# Mutations in an antibody Fv designed against a Bacteriovorax acylphosphatase

Target, an acylphosphatase from an unclassified Bacteriovorax: MKVSFYVYGRVQAVMFRKTFCYGAIARKLEAGATNDRQNRERVLCSVCGDSDNIQQFLEELQTLDTLNSWGAKVLNIEVLEEFHDLEKHEITTTNVDHKPRTQDIEFFL

Starting Fv, numbered sequentially along each of VH and VL: VH: EVQLVQSGAEVKKPGSSVKVSCKASGGSFRRANISWVRQAPGQGLEWMGGYFVLLGMTNYAQKFQGRVTITADESTSTAYMELSSLRSEDTAVYYCARADNKKPGVVRFNGLDFAYWGQGTLVTVSS VL: DIQMTQSPSSLSASVGDRVTITCRASQSVYNFLNWYQQKPGKAPKLLIYDASNLQSGVPSRFSGSGSGTDFTLTISSLQPEDFATYYCQQGYGGRATFGQGTKLEIK

The predicted pose of the binder on its target:
């Protein structure tokens, strides 16, 4: 299954994209996330993998009180009819470990 | 614009199953969330479950988990609800309902603001 | 499942009165709360979506407010055609739950 969506909330400048990709890896999903430069309240996301795992991931993504110790929080999700390819994302499950980890952060997703 | 037309009334015996259809016209069926809501005589509205066509994803109310199956056929723009192991308490009007799409090319995951309703299907379960 | 509790279960009011109906969720549903009107023998009609937005074609005397767990539907000047049953419904997390309803009788 392949799906792209916007997440809305406290999702830029709070390590959301890295948190999202680690959460996807933990659920055996391939994923990517890209900040929307024209709207600081949303991030463009894509996930690929097992449809049941994707459904559970979407539910958890929105229902957790906070996604990390920096206060990343998803308040709303809009699913896109068109898929945005994983390779086009800024941070992906393939490249997330190539980026320096910020100290003093805990991931809850 | 969007219209939902349901199959006709049914009379069933306890222990049997019922399958109600909901044919949609107008709008994009691919972007639909089609939900099923029932109302027993003199009672309130009860959400049974819903189906996101684009995602192929179903959600069921806990009360109906294991007894209800919601499906869709995109080629005919028709949603189905099947309720098994019928009891007299299942006597109700069954509605299909569709959440409104606020933006083109987008399906809301949250909201489920049911702007469009079928006419309802009376299912009577009697021994 | 998220539980929704409406208050009151029923009420009577006169034409021209201001009517208030409340709805409480068992956990935060943010602004994903809708209001419906239902007349006998008819399907429900959407009045308010996302807590406070008036659905197209609905009279402006209807308004909604609230967020989180506590929500209010207000009819500012009751009309004879407003006699009906009113339901709130949460739509958070791709799931829905209706309140038990409020029957509004006029006179």
């Amino acid at each position: 299954m392949k799906v792209s969506f916007y997440v809305y909330g406290r999702v830029q400048a709070v390590m959301f994209r890295k948190t999202f990709c680690y959460g996807a890896i933990a659920r055996k999903l391939e994923a990517g996330a890209t900040n929307d430069r024209q709207n600081r309240e949303r991030v463009l996301c894509s996930v690929c993998g097992d449809s049941d795992n994707i459904q559970q991931f979407l539910e958890e993504l929105q229902t957790l009180d906070t996604l990390n110790s920096w206060g990343a929080k998803v308040l709303n999700i809009e699913v896109l009819e068109e898929f945005h390819d994983l390779e086009k994302h800024e941070i992906t499950t393939t490249n997330v470990d190539h980026k320096p980890r910020t100290q003093d952060i805990e991931f809850f997703l | 614009e969007v219209q939902l037309v349901q199959s006709g009334a049914e009379v069933k015996k306890p222990g049997s199953s019922v399958k109600v259809s909901c044919k949609a016209s107008g709008g994009s069926f691919r972007r639909a969330n089609i939900s099923w809501v029932r109302q027993a005589p003199g009672q309130g509205l009860e959400w049974m479950g819903g189906y996101f066509v684009l995602l192929g994803m179903t959600n069921y109310a806990q009360k109906f988990q294991g007894r209800v199956t919601i499906t869709a056929d995109e080629s005919t723009s028709t949603a189905y609800m099947e309720l098994s192991s019928l009891r007299s308490e299942d006597t109700a009007v069954y509605y299909c309902a569709r959440a409104d799409n606020k933006k083109p090319g987008v399906v809301r995951f949250n909201g489920l603001d049911f702007a469009y309703w079928g006419q309802g299907t009376l299912v009577t379960v009697s021994s | 499942d998220i539980q929704m509790t409406q208050s009151p279960s029923s009420l009577s009011a006169s034409v021209g009165d201001r009517v208030t109906i409340t709805c409480r969720a068992s956990q935060s549903v943010y602004n994903f709360l809708n209001w419906y009107q239902q007349k006998p023998g008819k399907a429900p009609k959407l009045l308010i979506y996302d807590a406070s937005n008036l659905q197209s074609g609905v009279p402006s005397r209807f308004s909604g407010s609230g967020s989180g767990t506590d929500f209010t539907l207000t009819i500012s000047s009751l009309q004879p055609e407003d006699f009906a049953t009113y339901y709130c419904q949460q739509g958070y997390g791709g799931r829905a739950t209706f309140g038990q309803g409020t029957k509004l009788e006029i006179k």

All structures and effects on binding described here are a prediction model's best guesses, not measurements.

Design 1 introduced VH Leu55 to Arg and VL Phe32 to Met into the starting Fv, the initial lead. Predicted affinity worsened sharply. Leu55, in CDR-H2, had rested on target Met1, Val3 and Val79, and Phe32, in CDR-L1, on target Asn76. The variant could not be placed reliably on the target. A charged arginine probably suited that nonpolar patch poorly, although the methionine may have shared the blame.

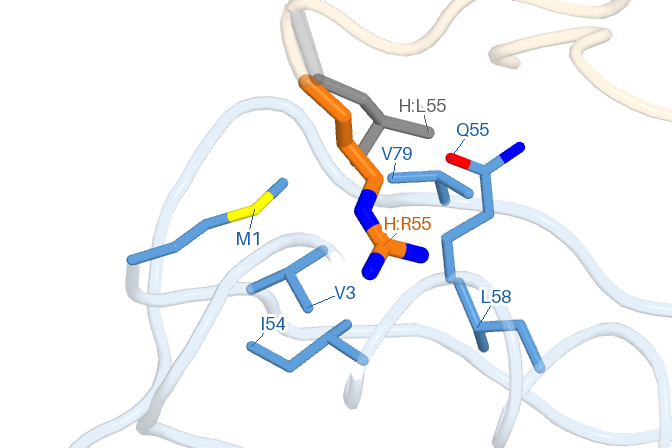
VH Leu55 to Arg, laid onto the earlier pose near target Met1, Val3 and Val79, with the old side chain gray, the new one orange and target residues blue. Here and below, any dashes link polar atoms that lie close in one sampled model; only those that persist from model to model count as bonds in the text.

Design 2 examined VH Val107 to His and VH Phe109 to Trp, both in CDR-H3. Modelled binding was diminished relative to the current lead. Both positions kept their backbone hydrogen bonds to a target strand, at Val79 and Ile77 respectively. The histidine added a hydrogen bond to target Glu81, and the tryptophan reached target Leu58. These gains did not explain the decline, and the pair was dropped.

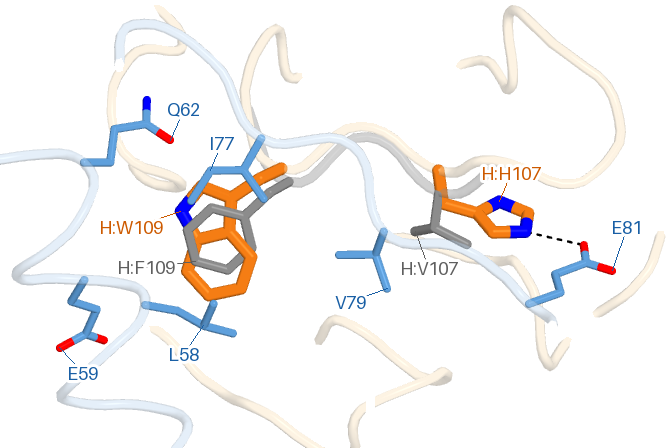
VH Phe109 to Trp and Val107 to His, with target Leu58, Ile77, Val79 and Glu81.

Design 3 combined VH Lys103 to Tyr with VH Val107 to Tyr. Computed affinity fell far below that of the current lead. Lys103 had formed a salt bridge with target Glu78, while Val107 had paired with the backbone of target Val79. No dependable binding geometry emerged. Lost charge pairing or added bulk along the strand could have been responsible.

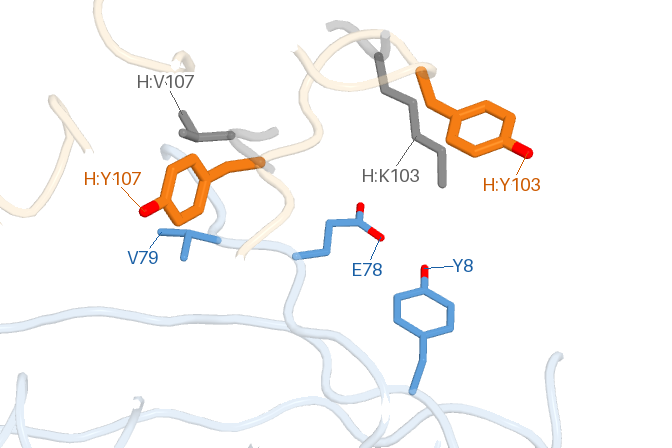
VH Val107 to Tyr and Lys103 to Tyr, with target Tyr8, Glu78 and Val79.

Design 4 carried VH Leu54 to His and VH Asn110 to Thr. Given these mutations, expected binding dropped steeply. Leu54 had lain against target Glu81, whereas the histidine only grazed target Val79. Asn110 had hydrogen-bonded to target Gln62 and Asn76; threonine kept the first bond but merely leaned on Asn76. Both sites thus gave something up, and their shares of the loss could not be separated.

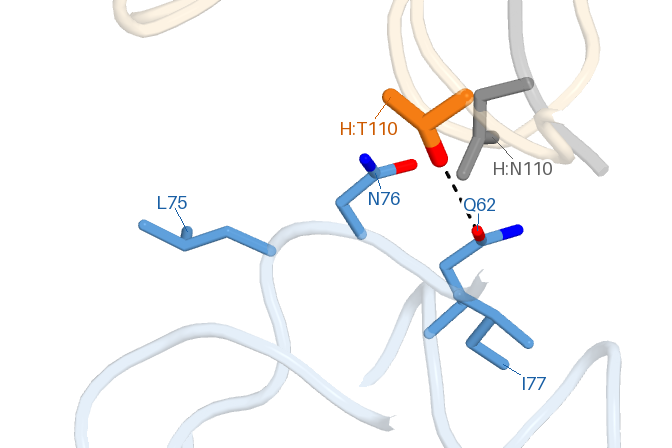
VH Asn110 to Thr, with target Gln62, Leu75 and Asn76.

Design 5 introduced VH Arg30 to His and VH Met57 to Phe. Predicted affinity improved. Position 30, in CDR-H1, lost its salt bridge to target Glu81 and found no stable replacement. In CDR-H2, Met57 had touched target Gln55, but the phenylalanine covered Met1 and Ile54 as well. VH Phe52 and Leu54 also settled against target Val79. Broader nonpolar burial by the ring was a plausible cause, though neither mutation was tried alone. This design became the current lead.

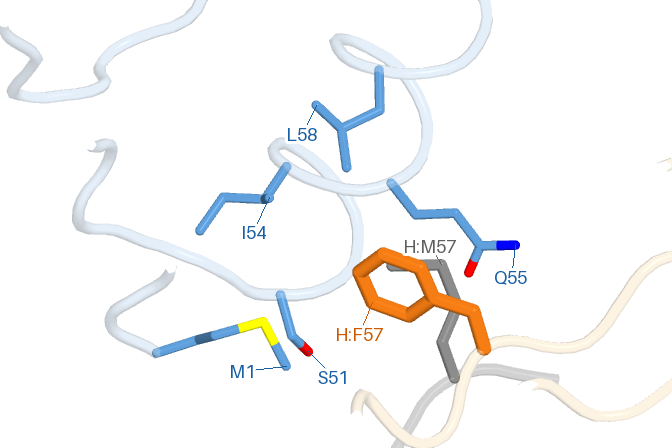
VH Met57 to Phe, with target Met1, Ile54 and Gln55.

Design 6 examined VH Thr58 to Ile and VH Asn110 to Gln. Modelled binding was weakened by the pair. The backbone at position 58 still bonded to target Gln55. Glutamine preserved the hydrogen bond that Asn110 had made to the backbone of target Leu75, but lost those to Gln62 and Asn76. The longer amide may have fitted this polar site less well, though an effect of the isoleucine was not excluded.

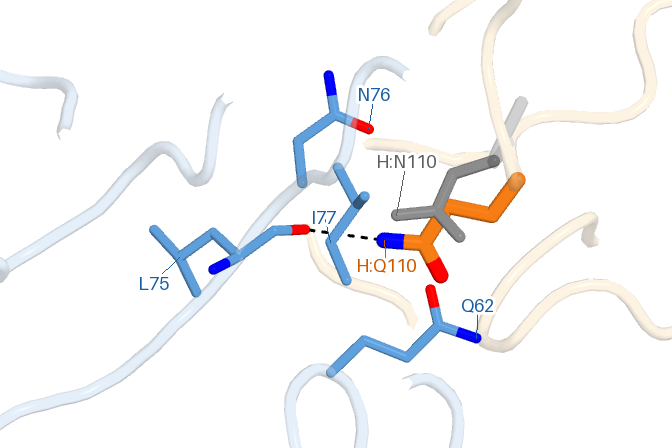
VH Asn110 to Gln, with target Gln62, Leu75 and Asn76.

Design 7 changed VL Gly93 to Lys, in CDR-L3. Computed affinity stayed about level with the current lead. The glycine had only brushed target Gln62; the lysine lay along it and hydrogen-bonded to target Thr63. The cost of ordering a flexible side chain may have offset these contacts. The mutation was not retained.

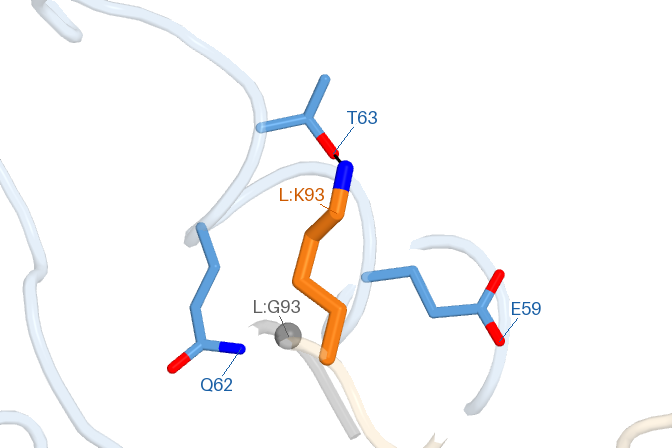
VL Gly93 to Lys, with target Glu59, Gln62 and Thr63.

Design 8 carried VH Phe109 to Tyr alone. Expected binding rose. The phenylalanine had contacted target Gln62 and Ile77 and paired with the Ile77 backbone. Tyrosine kept all of this and extended to target Leu58 and Val79, spanning helix and strand, while VL Tyr92 gained contact with target Gln62 and Thr63. No hydrogen bond appeared for the new hydroxyl, so the benefit seemed to come from a closer fit. This design became the current lead.

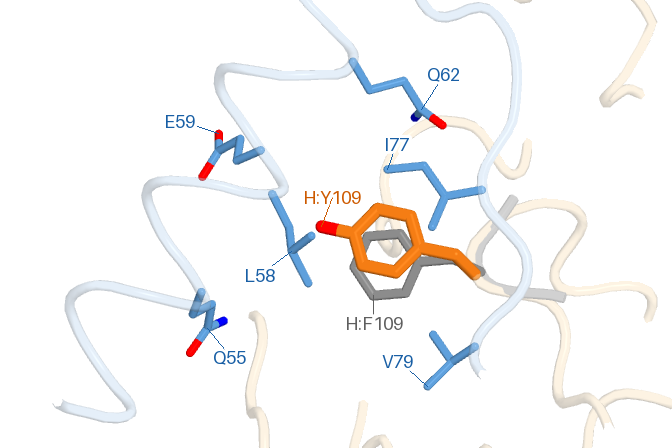
VH Phe109 to Tyr, with target Leu58, Gln62, Ile77 and Val79.

Design 9 introduced VH Tyr109 to Leu. Predicted affinity worsened greatly. Leucine held on to target Ile77 and Val79 in the strand but no longer reached Leu58 and Gln62 in the helix. Hydrogen bonds from VH Gly105 to target Glu81 and from VH Asn110 to target Asn76 also disappeared. A smaller aliphatic side chain apparently could not fill the site as the ring had.

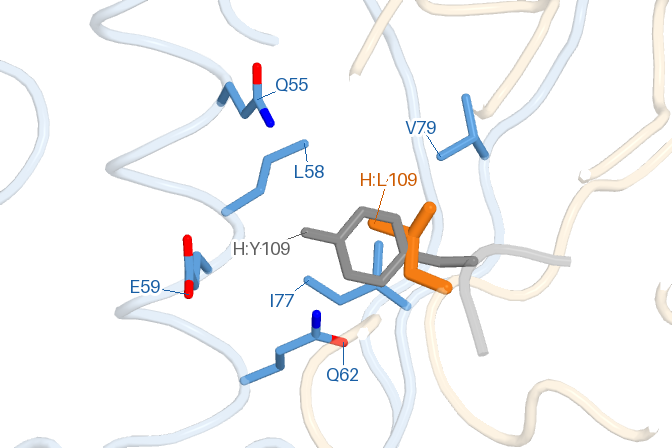
VH Tyr109 to Leu, with target Leu58, Gln62, Ile77 and Val79.

Design 10 examined VH Lys102 to Asp, in CDR-H3. Modelled binding was essentially unaffected. Neither residue made lasting contact with the target, which probably explained why a charge reversal mattered so little. The current lead was kept.

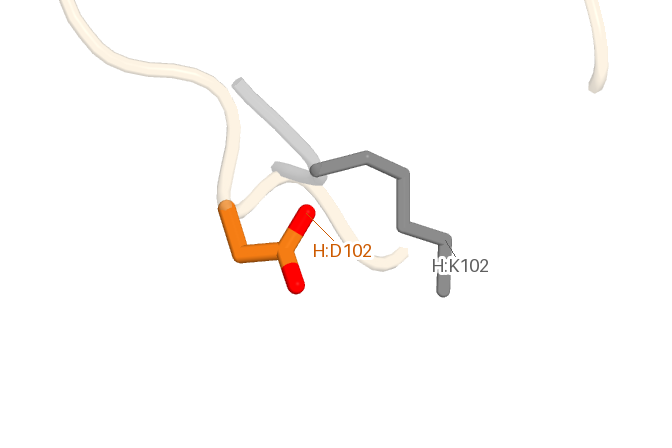
VH Lys102 to Asp, with no target residue close enough to be drawn.

Design 11 changed VL Tyr92 to Trp, in CDR-L3. Computed affinity remained near that of the current lead. Tryptophan lay against target Gln62 and Thr63 as the tyrosine had, but lacked its hydrogen bond to the Gln62 backbone. Either ring appeared adequate here, and the tyrosine stayed.

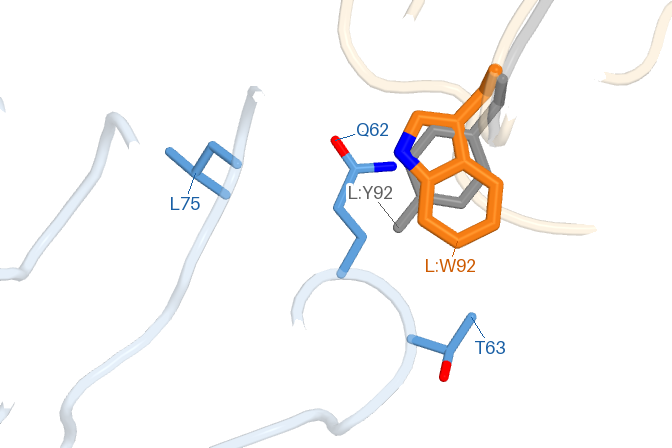
VL Tyr92 to Trp, with target Gln62, Thr63 and Leu75.

Design 12 carried VH Leu55 to Ile and VH Tyr109 to Gly. Expected binding dropped heavily. Isoleucine retained target Val79 but lost Met1 and Val3. Glycine scarcely met target Ile77, giving up both the ring's contacts and the backbone pairing. Emptying this site was probably costly, as design 9 suggested, but the differently branched isoleucine may also have contributed.

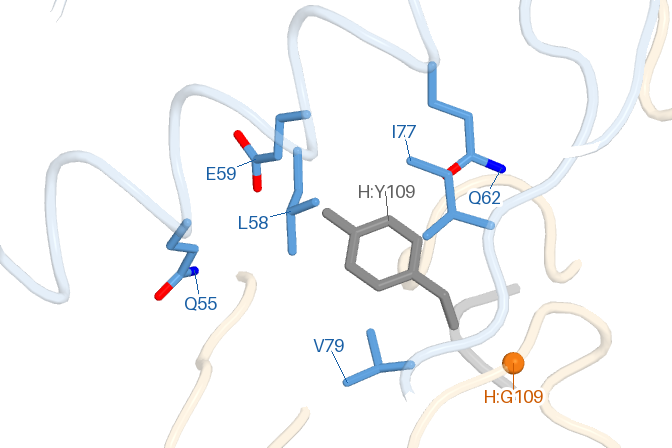
VH Tyr109 to Gly, with target Leu58, Gln62, Ile77 and Val79.

Design 13 introduced VH Thr58 to Pro, VH Asn101 to Asp and VH Gly111 to Pro. Predicted affinity improved. Pro58 kept the backbone hydrogen bond to target Gln55, and the two CDR-H3 positions had no steady target contact before or after. Nearby, VH Phe57 spread onto target Ser51 and Leu58, and VH Val106 reached target Tyr6, although VH Asn110 lost its bonds to target Gln62 and Asn76. Proline restricts backbone motion, so the loops may have been held in a more favorable shape, but no single mutation could be credited. All three passed into the current lead.

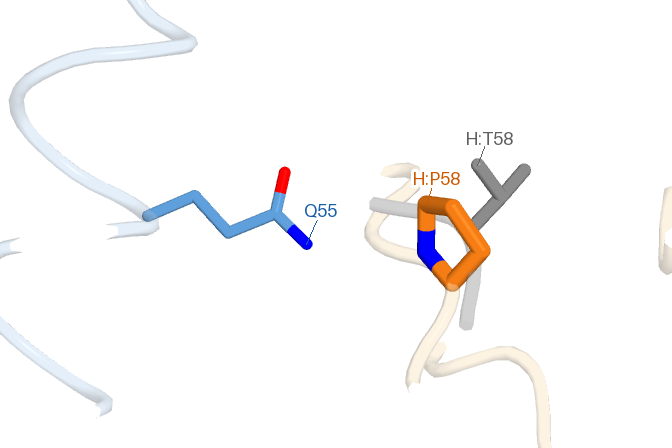
VH Thr58 to Pro, with target Gln55.

Design 14 examined VH Phe57 to Met and VL Gly94 to Glu. Modelled binding was severely diminished. Phe57 had covered target Met1, Ser51, Ile54, Gln55 and Leu58, while Gly94, in CDR-L3, had just skimmed target Gln62. The variant's position on the target was too uncertain to interpret. Losing the ring probably hurt, but earlier designs had docked with Met57, so crowding or charge from the glutamate was also a possible cause.

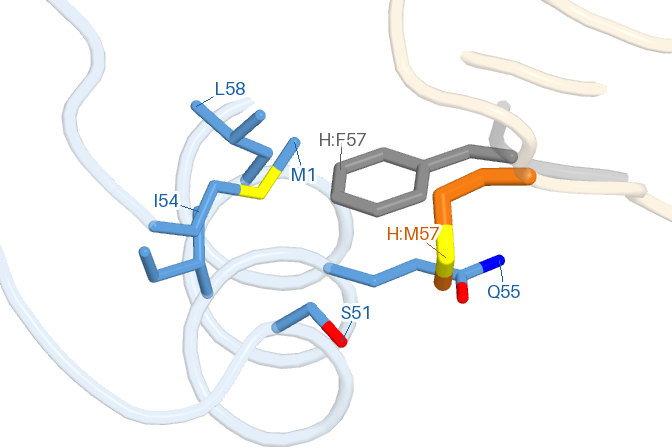
VH Phe57 to Met, laid onto the earlier pose near target Met1, Ile54, Gln55 and Leu58.

Design 15 combined VH His30 to Arg, VH Lys103 to Ser and VH Tyr109 to Phe. Computed affinity stayed roughly level with the current lead. Arg30 did not regain its salt bridge. Ser103 gave up the salt bridge to target Glu78, but also removed a positive charge from beside target Arg42, and these effects may have cancelled. Phe109 contacted target Leu58, Ile77 and Val79 as the tyrosine had, suggesting that the hydroxyl was dispensable in this setting. None of the mutations was retained.

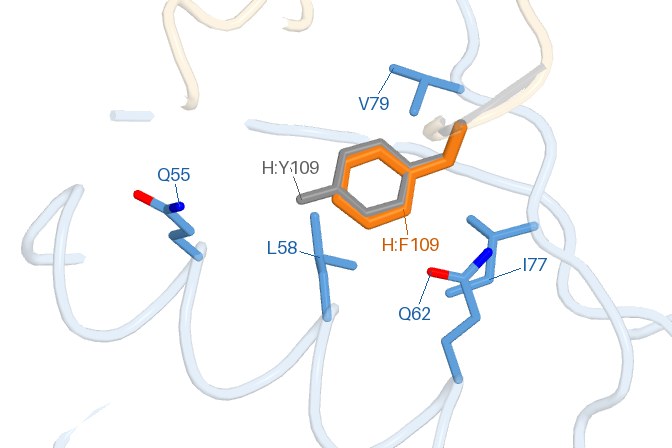
VH Tyr109 to Phe, with target Leu58, Gln62, Ile77 and Val79.

Design 16 carried VH Leu55 to Trp alone. Expected binding dropped far below that of the current lead, and no trustworthy complex was obtained. Leucine had nestled among target Met1, Val3 and Val79. The indole was presumably too large, suggesting that this patch required the right shape as well as nonpolar character.

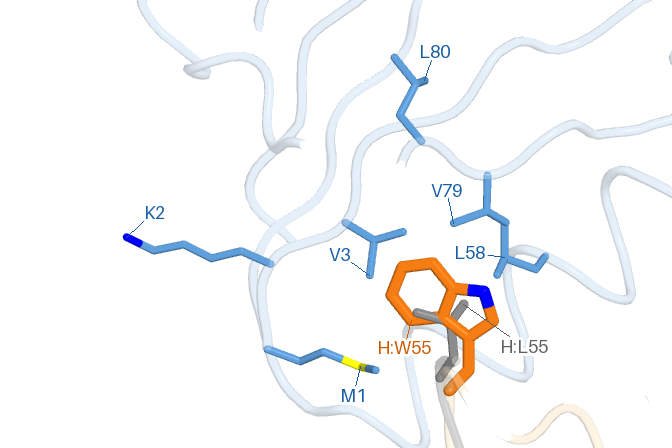
VH Leu55 to Trp, laid onto the earlier pose near target Met1, Val3 and Val79.

Design 13 was the best overall, with a confidently modelled interface and predicted binding far better than that of the starting Fv. It carried VH His30, Phe57, Pro58, Asp101, Tyr109 and Pro111, with VL unchanged.

Final sequence: VH: EVQLVQSGAEVKKPGSSVKVSCKASGGSFHRANISWVRQAPGQGLEWMGGYFVLLGFPNYAQKFQGRVTITADESTSTAYMELSSLRSEDTAVYYCARADDKKPGVVRYNPLDFAYWGQGTLVTVSS VL: DIQMTQSPSSLSASVGDRVTITCRASQSVYNFLNWYQQKPGKAPKLLIYDASNLQSGVPSRFSGSGSGTDFTLTISSLQPEDFATYYCQQGYGGRATFGQGTKLEIK

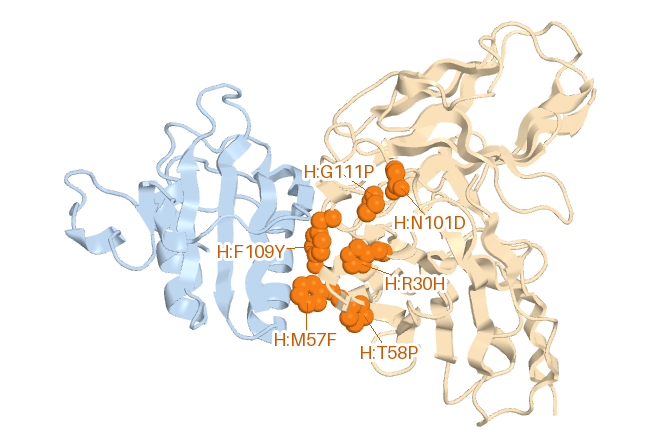
The final complex, with the target pale blue, the binder pale orange and side chains that differ from the start as orange spheres.

The predictions favored a binder that paired with the target's strand and covered the nonpolar surface between that strand and the adjacent helix. VH Gly105, Val107 and Tyr109 supplied the backbone pairing, to target Glu81, Val79 and Ile77. The clearest side-chain preferences were a tyrosine or phenylalanine at VH 109, against target Leu58, Ile77 and Val79, and a leucine at VH 55, against target Met1, Val3 and Val79. Phenylalanine at VH 57, across target Met1 and the helix, and prolines at VH 58 and 111 were also favored, though only in combination with other mutations.

At the margins, VH Arg31, VH Lys103 and VL Arg95 met target Glu81, Glu78 and Glu59, and VL Tyr30, Phe32 and Tyr92 covered the region of target Lys73 and Leu75. Mutations at VH 102, VL 92 and VL 93 made little predicted difference. The predictions argued against shrinking VH 109 or enlarging VH 55 and, less certainly, against charge at VH 55 or VL 94, rings at VH 107 and replacement of VH Asn110. Added contacts did not by themselves ensure better predicted binding.